Client: The target is a cyanobacterial acetyltransferase, N-acetylglutamate synthase, or possibly one domain of it: MLLSKFSPSPAFSHPLKICLGFSQGTIPSPTEVQQVQALFEQGTFWAQGRDLAGLTQAILASDVVVTAWNGAKLIGMARALSDRVYRATVWDVVVLPQYRGQGLGKQLVQTLLETPELKRVERIYLMTTHHQAFYERFGFQTNSTTTMVLIQSTKLSH

The starting design is an 80-residue minibinder: SSSMVRGLTKATRRKVVIKLRTELAEKLREHGGRMSPRARAIYDELDRLVQRAYERQDYDAATVARHLAILFELYAELAQ

This is the structural model for those sequences.
Amino acid sequence: MLLSKFSPSPAFSHPLKICLGFSQGTIPSPTEVQQVQALFEQGTFWAQGRDLAGLTQAILASDVVVTAWNGAKLIGMARALSDRVYRATVWDVVVLPQYRGQGLGKQLVQTLLETPELKRVERIYLMTTHHQAFYERFGFQTNSTTTMVLIQSTKLSH
Amino acid sequence: SSSMVRGLTKATRRKVVIKLRTELAEKLREHGGRMSPRARAIYDELDRLVQRAYERQDYDAATVARHLAILFELYAELAQ
């Protein structure tokens, strides 16, 4: 009897690696920014259509970026903005769908929170639609106070 | 690397210069006694240029683009 033994996602063809910054250092190459774009297109519902210039600005303005790699392939990311003392925000926690469920999200967030930029910050904020229980494991709590958002239109004709 | 700086705000270019100073210190610690003569020459040039830009608060896009191009040459040399 022949059974199909295809793994639909042989997720790990190389040892997985977590980097503070990117593969060579804290500043991404242009090719690595292209991989961030692909990561967001493939791994998010909320970050479609981000162009390379905007991603470069957001990455380089961030105080911390953590990345996950399968060989040369970017498979996950997290970033944060921090004043190092009172307030920080975590943004853009993403793992490619075929690599989910293996603890990468936990490793990204844990590495991020343990950095000098975040470790001693009084309050760290994030926003999540569906993953409250995941973040509660790091000590995050649902904030019952009101959060205010201003949504600003961008040009649509471009 | 000039495409990388085209859309950056001045504040972000300043952050890049500061990040470059930290990056170079880390690369020296990580690779110090094992840098080839070529890698060390690239390192020394970049370190001098970035320190001067920091001291003069020179965050012009052309200056930052030059620094990033040299950084990527250094990355390539260190990866050998």

Where do they meet?

Consultant: The site includes a target loop from Gln24 to Ser29, Pro30 just beyond it, and a helical patch of Thr56, Gln57, Leu60 and Ala61, followed by Ser62 and Asp63. The binder covers it with its N-terminal loop and its first and third helices. All structures and binding effects here are computed, and none is measured in a laboratory.

Client: What happens with V16I and L20M, both in the binder's first helix?

Consultant: The variant ranks lower than the start. Ile16 rests on target Leu60 as Val16 does, but Met20 only grazes target Ile27, where leucine fits snugly. Binder Leu8 also loses Leu60. Flexible methionine may fill this hydrophobic spot less well.

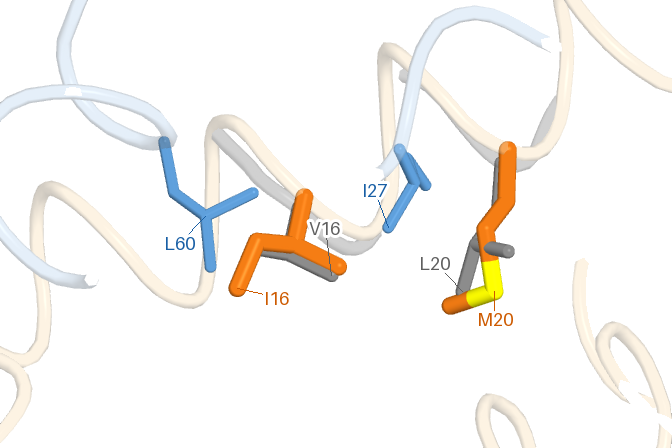
V16I and L20M near Ile27 and Leu60, with old side chains gray, new ones orange and target residues blue. Here and below, any dashes link polar atoms that lie close in one sampled model; the text goes by what most predictions agree on, which may be fewer bonds.

Client: What about L8V and T9V in the loop, with L20V and E23P in the first helix?

Consultant: They are strongly disfavored by the calculation, which finds no reliable binding arrangement. In the starting design, Leu8 lies against target Thr56, Gln57 and Leu60, and Glu23 hydrogen-bonds to target Thr26. Valines shorten the hydrophobic reach at 8 and 20, while proline removes the carboxylate and tends to break helices. Any of these could contribute.

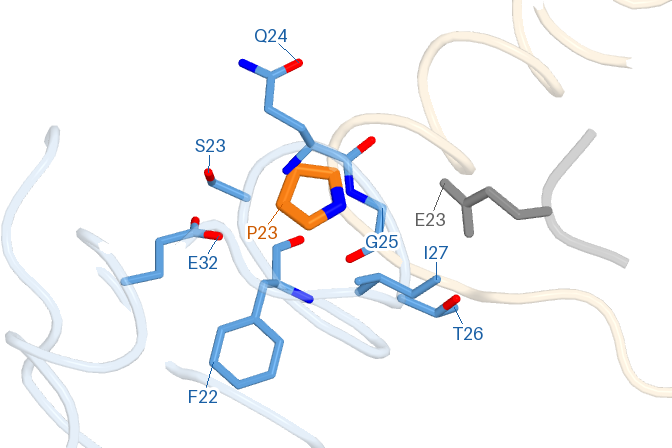
E23P overlaid on the earlier design's pose, near target Gln24, Gly25, Thr26 and Ile27.

Client: And K15Y in the first helix, with A79H near the C-terminus?

Consultant: That pair ranks far lower. Lys15 hydrogen-bonds to the target's Ala61 backbone and forms a salt bridge with Asp63; tyrosine gives up both and lies on Leu60 and Ala61. Binder Leu8 and Thr12 lose Leu60, perhaps crowded out by the ring. His79 gains a hydrogen bond to target Gln24, apparently too little to compensate.

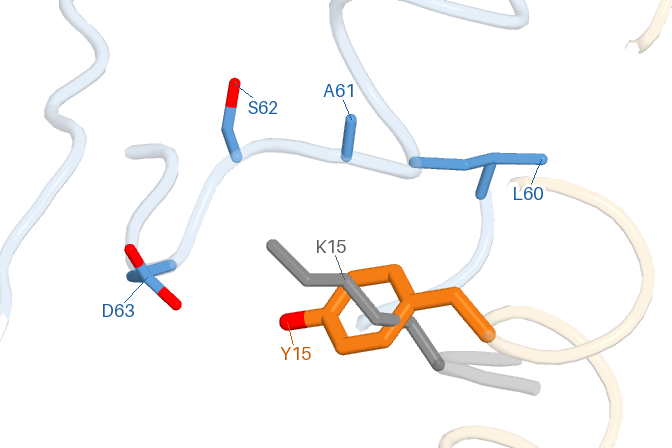
K15Y beside target Leu60, Ala61, Ser62 and Asp63.

Client: How does E23K fare with Y75I in the third helix?

Consultant: It is predicted to be very damaging, and no dependable pose emerges. Lysine cannot accept hydrogen bonds from target Thr26 as glutamate can, and isoleucine has less reach than the tyrosine covering target Gln24 and Gly25. Both sit at the same loop, so their effects cannot be separated.

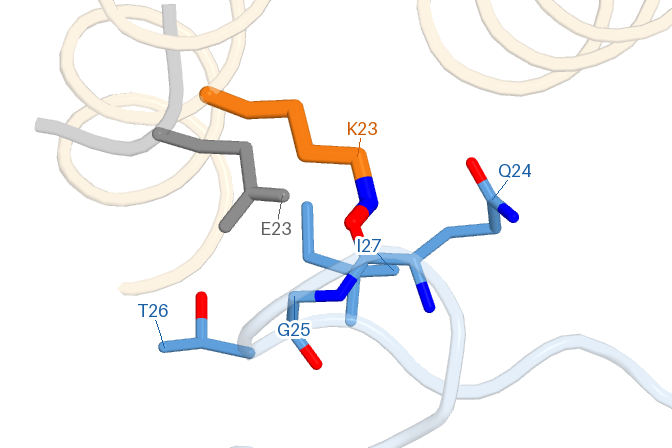
E23K beside target Gln24, Gly25, Thr26 and Ile27.

Client: Suppose the substitutions are K15M, E23M, L71T and A79M.

Consultant: These are predicted to weaken binding. The methionines at 15 and 23 give up hydrogen bonds and merely brush the target, and Met79 stays as peripheral as alanine. Thr71, in the third helix, loses leucine's contact with target Ile27. New hydrogen bonds to target Gln24 appear elsewhere, but seem not to cover the losses.

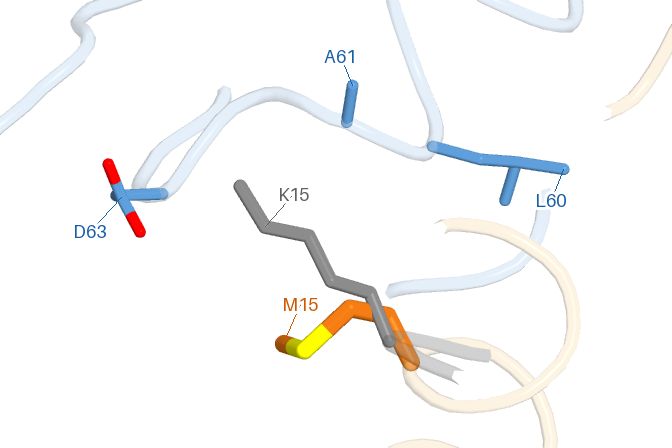
K15M near target Leu60, Ala61 and Asp63.

Client: What do K15L and A79S do?

Consultant: The variant ranks lower. Position 79 hardly reaches target Gln24 before or after, so position 15 is the likelier cause. Leucine has no amine to offer the target's Ala61 backbone or Asp63, and makes little hydrophobic contact in exchange.

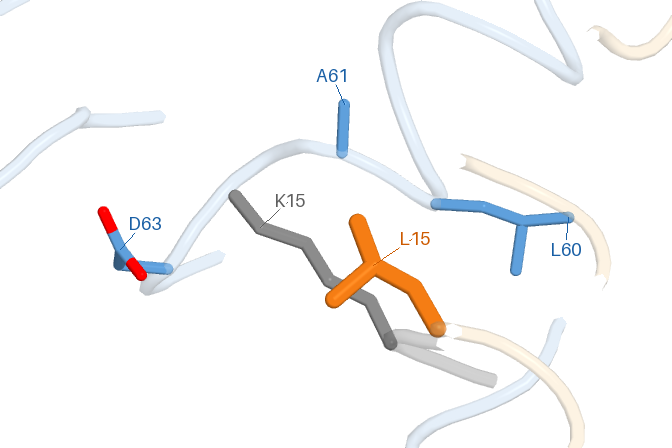
K15L near target Leu60, Ala61 and Asp63.

Client: And T12V in the first helix, with D47S in the second?

Consultant: This variant ranks higher and becomes the working design. Valine replaces threonine's hydroxyl with a methyl, losing a hydrogen bond to target Gln57 but extending its packing from Gln57 and Leu60 to Ala61. Binder Thr9 picks up an extra bond to Gln57. Better hydrophobic fit is a plausible reason, though D47S, away from the interface, could contribute.

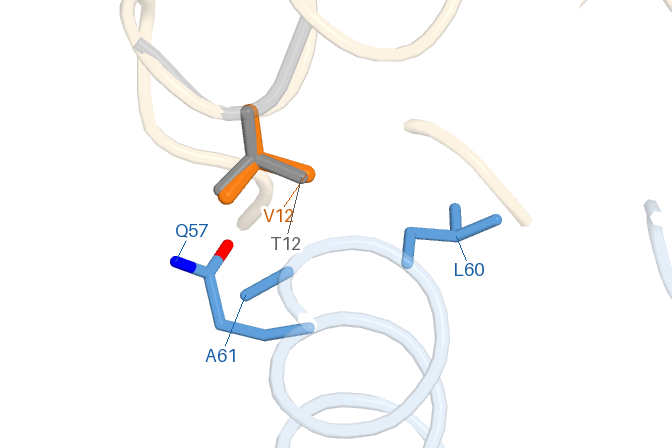
T12V with target Gln57, Leu60 and Ala61.

Client: What about M4L in the loop, with A62E, F72D and Y75R in the third helix?

Consultant: The set is predicted to be tolerated, ranking about level, so the working design stands. Leu4 trades target Pro28 for Ser29, and binder position 62 stays off the interface. Asp72 abandons phenylalanine's contacts with target Ile27 through Pro30, while Arg75 hydrogen-bonds to the Ile27 backbone. Gains and losses may cancel.

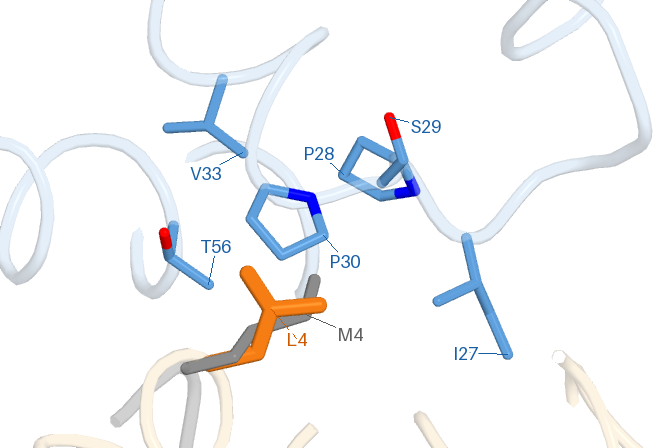
M4L near target Pro28, Ser29, Pro30 and Thr56.

Client: How about L8R, with L68F in the third helix?

Consultant: Predicted binding is much weaker, with no trustworthy placement of the binder. Arginine brings a charge where Leu8 meets target Thr56, Gln57 and Leu60, and phenylalanine adds bulk where Leu68 meets target Ile27. Either could spoil a close hydrophobic fit.

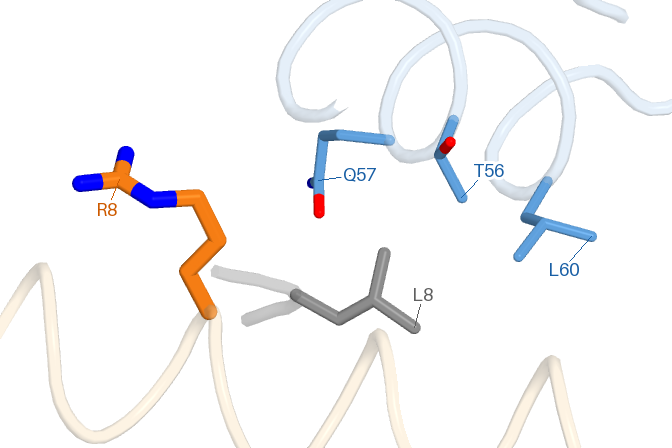
L8R overlaid on the earlier design's pose, near target Thr56, Gln57 and Leu60.

Client: And E23D with K27R, a turn apart in the first helix?

Consultant: The calculation favors them, and both enter the working design. Shorter Asp23 keeps glutamate's hydrogen bonds to target Thr26 and now packs against it too. Binder Arg27 retains lysine's bond to the target's Gln24 backbone and adds one to its side chain. A closer polar fit to this loop may outweigh the contacts that binder Met4 and Phe72 lose.

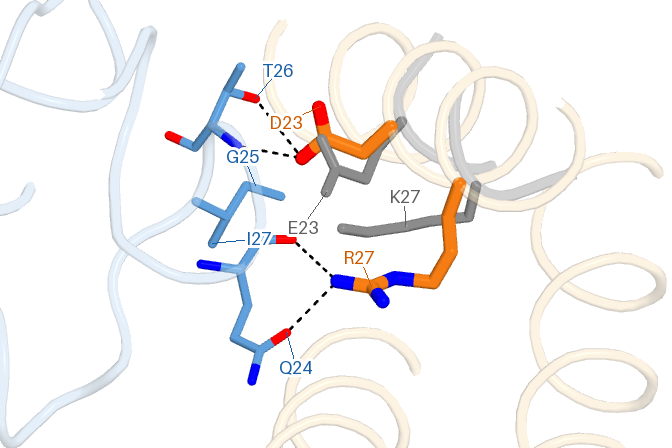
E23D and K27R along target Gln24, Gly25, Thr26 and Ile27.

Client: What comes of L20N and A79V?

Consultant: The pair ranks far lower, and the model cannot settle on a complex. Since position 79 is peripheral, suspicion falls on Asn20, which puts a polar amide where leucine meets the hydrocarbon side chain of target Ile27.

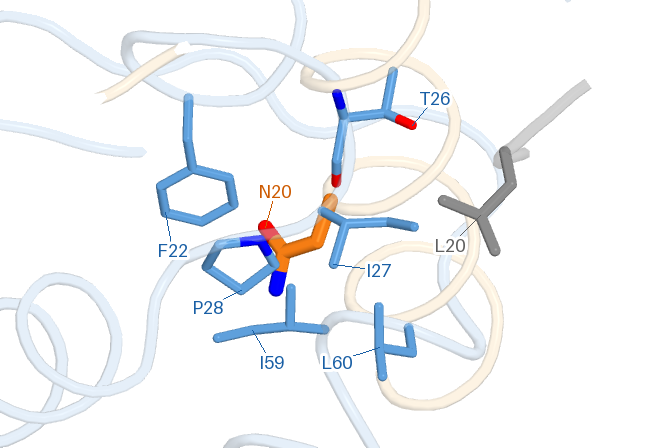
L20N overlaid on the earlier design's pose, near target Phe22, Ile27, Ile59 and Leu60.

Client: What about R27K, with R66E, A69D and Y75R in the third helix?

Consultant: Together they are predicted to strengthen binding, and all are carried forward. Binder Lys27 keeps one hydrogen bond to target Gln24. Arg75 touches Gln24 and bonds to the target's Ile27 backbone, as tyrosine also does by this stage. Binder Asp23 gains a bond to that backbone, and Met4 regains target Pro28. Glu66 and Asp69 make no lasting target contact, so the contacts don't reveal which substitution helps.

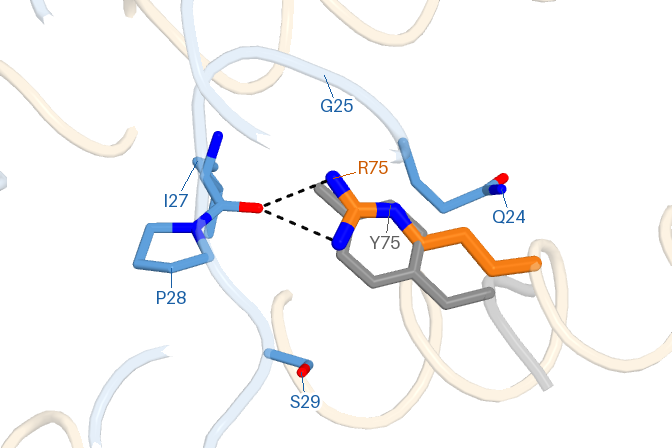
Y75R near target Gln24, Gly25 and Ile27.

Client: And T9S with R75W?

Consultant: That variant is disfavored. Ser9 loses both of threonine's hydrogen bonds to target Gln57, and neighboring Leu8 slips off target Thr56 and Leu60, suggesting a looser binder loop. Trp75 lies against target Gln24 and Ile27 but lacks arginine's bond to the backbone.

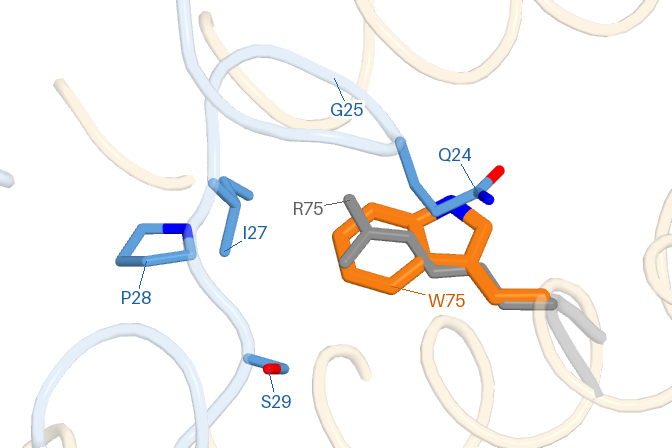
R75W near target Gln24, Gly25 and Ile27.

Client: How do K15Y, V16I, K19S and F72L fare together?

Consultant: They are predicted to be severely damaging, leaving no credible pose. In the working design, Lys19 spans target Thr26, Ile27 and Leu60 and hydrogen-bonds to the Ser62 backbone. Serine is too short for that, and Tyr15 removes the neighboring amine as well. Losing both lysines may matter most, though the other two substitutions cannot be cleared.

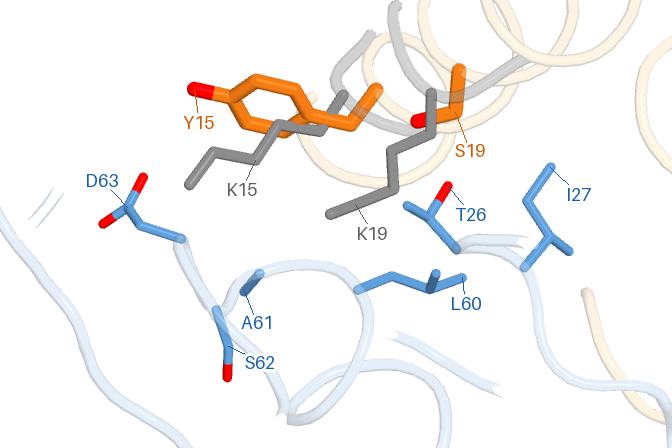
K19S and K15Y near target Thr26, Ile27, Leu60, Ala61 and Ser62.

Client: What about K19R with F72L?

Consultant: This ranks lower than the working design. Arg19 keeps the bond to target Ser62 and adds one to the Leu60 backbone, but loses Thr26, while binder Lys15 stops packing against target Ala61. Leu72 touches target Ser29 and Pro30 as phenylalanine does. The contacts give no clear cause, and an extra hydrogen bond is no guarantee of improvement.

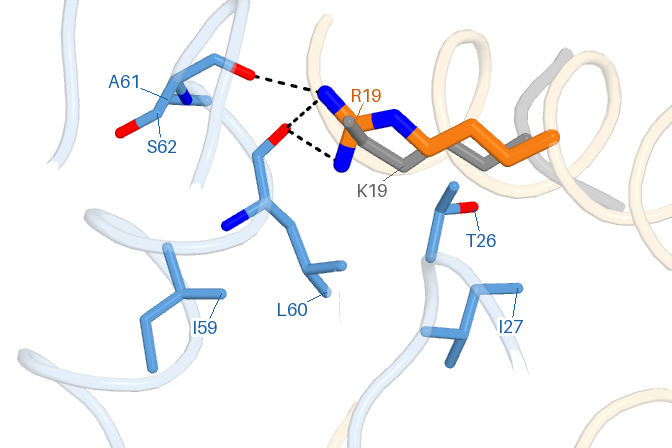
K19R near target Thr26, Ile27, Leu60 and Ser62.

Client: And V12S with K15Y?

Consultant: The calculation strongly disfavors them. Small, polar Ser12 only skims target Gln57, giving up valine's packing there and on Leu60 and Ala61. Tyr15 touches those last two but loses the bond to the Ala61 backbone. Two adjacent helical turns thus change their hold on one patch, which may explain the large drop.

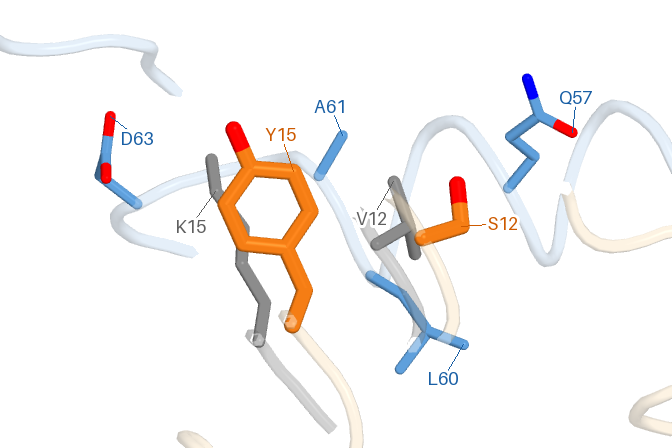
K15Y and V12S near target Gln57, Leu60, Ala61 and Asp63.

Client: What happens with V12T and K19A?

Consultant: Binding is predicted to weaken. Thr12 recovers its hydrogen bond to target Gln57 but loses Ala61, and binder Thr9 gives up one bond to Gln57, reversing the earlier exchange. Ala19 reaches only target Ile27, forfeiting lysine's contacts with Thr26, Leu60 and Ser62. Both changes plausibly cost something.

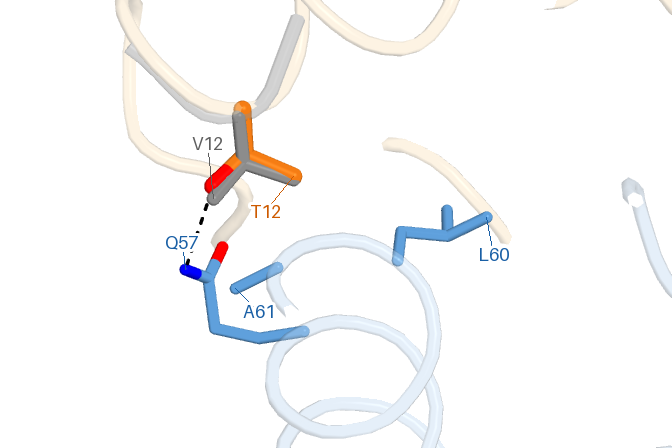
V12T with target Gln57, Leu60 and Ala61.

Client: How about L71M and F72I?

Consultant: They rank lower. Met71 leaves target Ile27, and Ile72 leaves target Ser29 and Pro30. Both remain hydrophobic, which suggests that shape and reach matter on this face of the third helix.

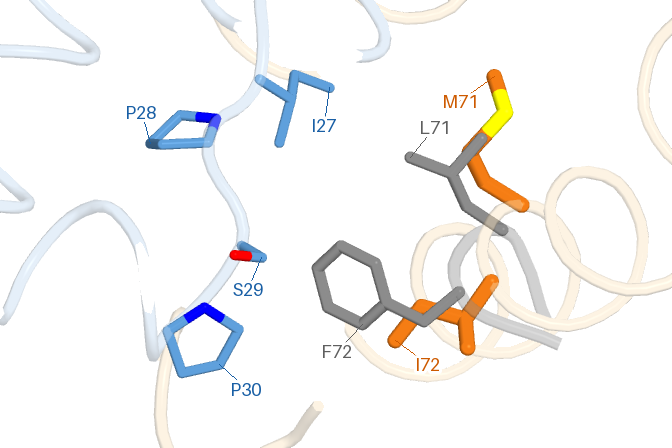
F72I and L71M near target Ile27, Pro28, Ser29 and Pro30.

Client: And K15Y with L20F?

Consultant: The pair is disfavored. Tyr15 still touches target Ala61 but lacks lysine's backbone hydrogen bond, and Phe20 meets target Ile27 as leucine does. The missing bond is the visible loss, though the larger ring at 20 may also fit less well.

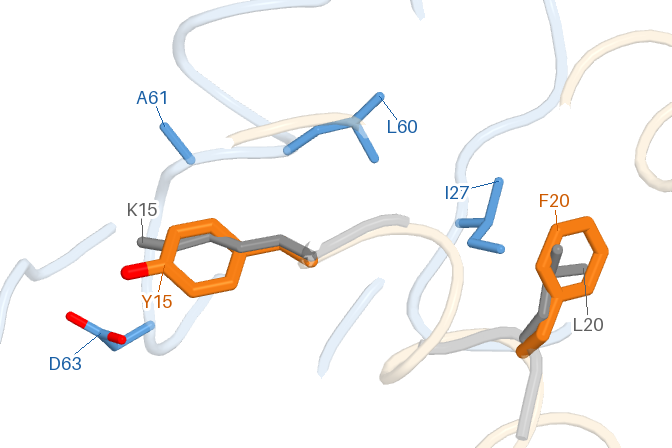
K15Y and L20F near target Ile27, Leu60, Ala61 and Asp63.

Client: Which design is best overall?

Consultant: The one carrying T12V, D47S, E23D, R66E, A69D and Y75R, with binder position 27 back at lysine. It ranks far higher than the start, and its interface is predicted with confidence.

Its sequence is: SSSMVRGLTKAVRRKVVIKLRTDLAEKLREHGGRMSPRARAIYDELSRLVQRAYERQDYDAATVAEHLDILFELRAELAQ

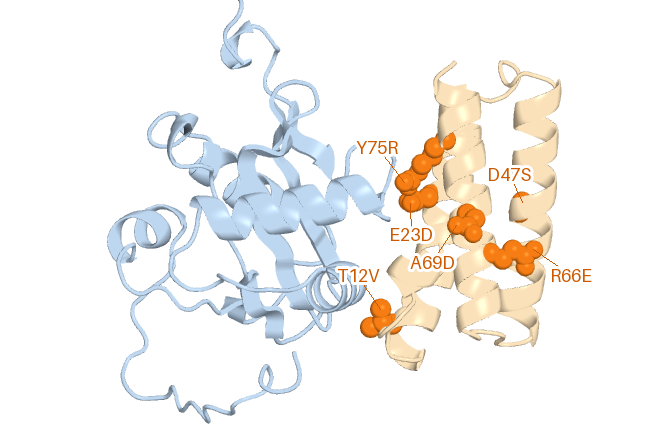
The final complex, with the target pale blue, the binder pale orange and side chains that differ from the start as orange spheres.

Client: What does this target want from a binder?

Consultant: The predictions favor well-fitted hydrophobic side chains on two patches. Binder Leu8, Val12 and Val16 cover target Leu60 and its surroundings, while binder Leu20, Leu68 and Leu71 gather around target Ile27. Met4 and Phe72 reach target Pro30, though one variant loses the Phe72 contacts without an overall cost.

Around these patches, the favored polar residues often bond to the target's backbone. Binder lysines at 15 and 19 reach Ala61 and Ser62, aspartate at 23 engages Thr26 and Ile27, and arginine at 75 also meets Ile27. Binder Thr9 holds target Gln57, and lysine or arginine at 27 holds target Gln24.

The calculations argue against replacing Lys15 with a hydrophobic or aromatic residue, shortening Lys19, removing the carboxylate at 23, or putting strongly polar side chains at 8, 12 or 20. Every variant combines substitutions, so these preferences for individual positions remain inferences.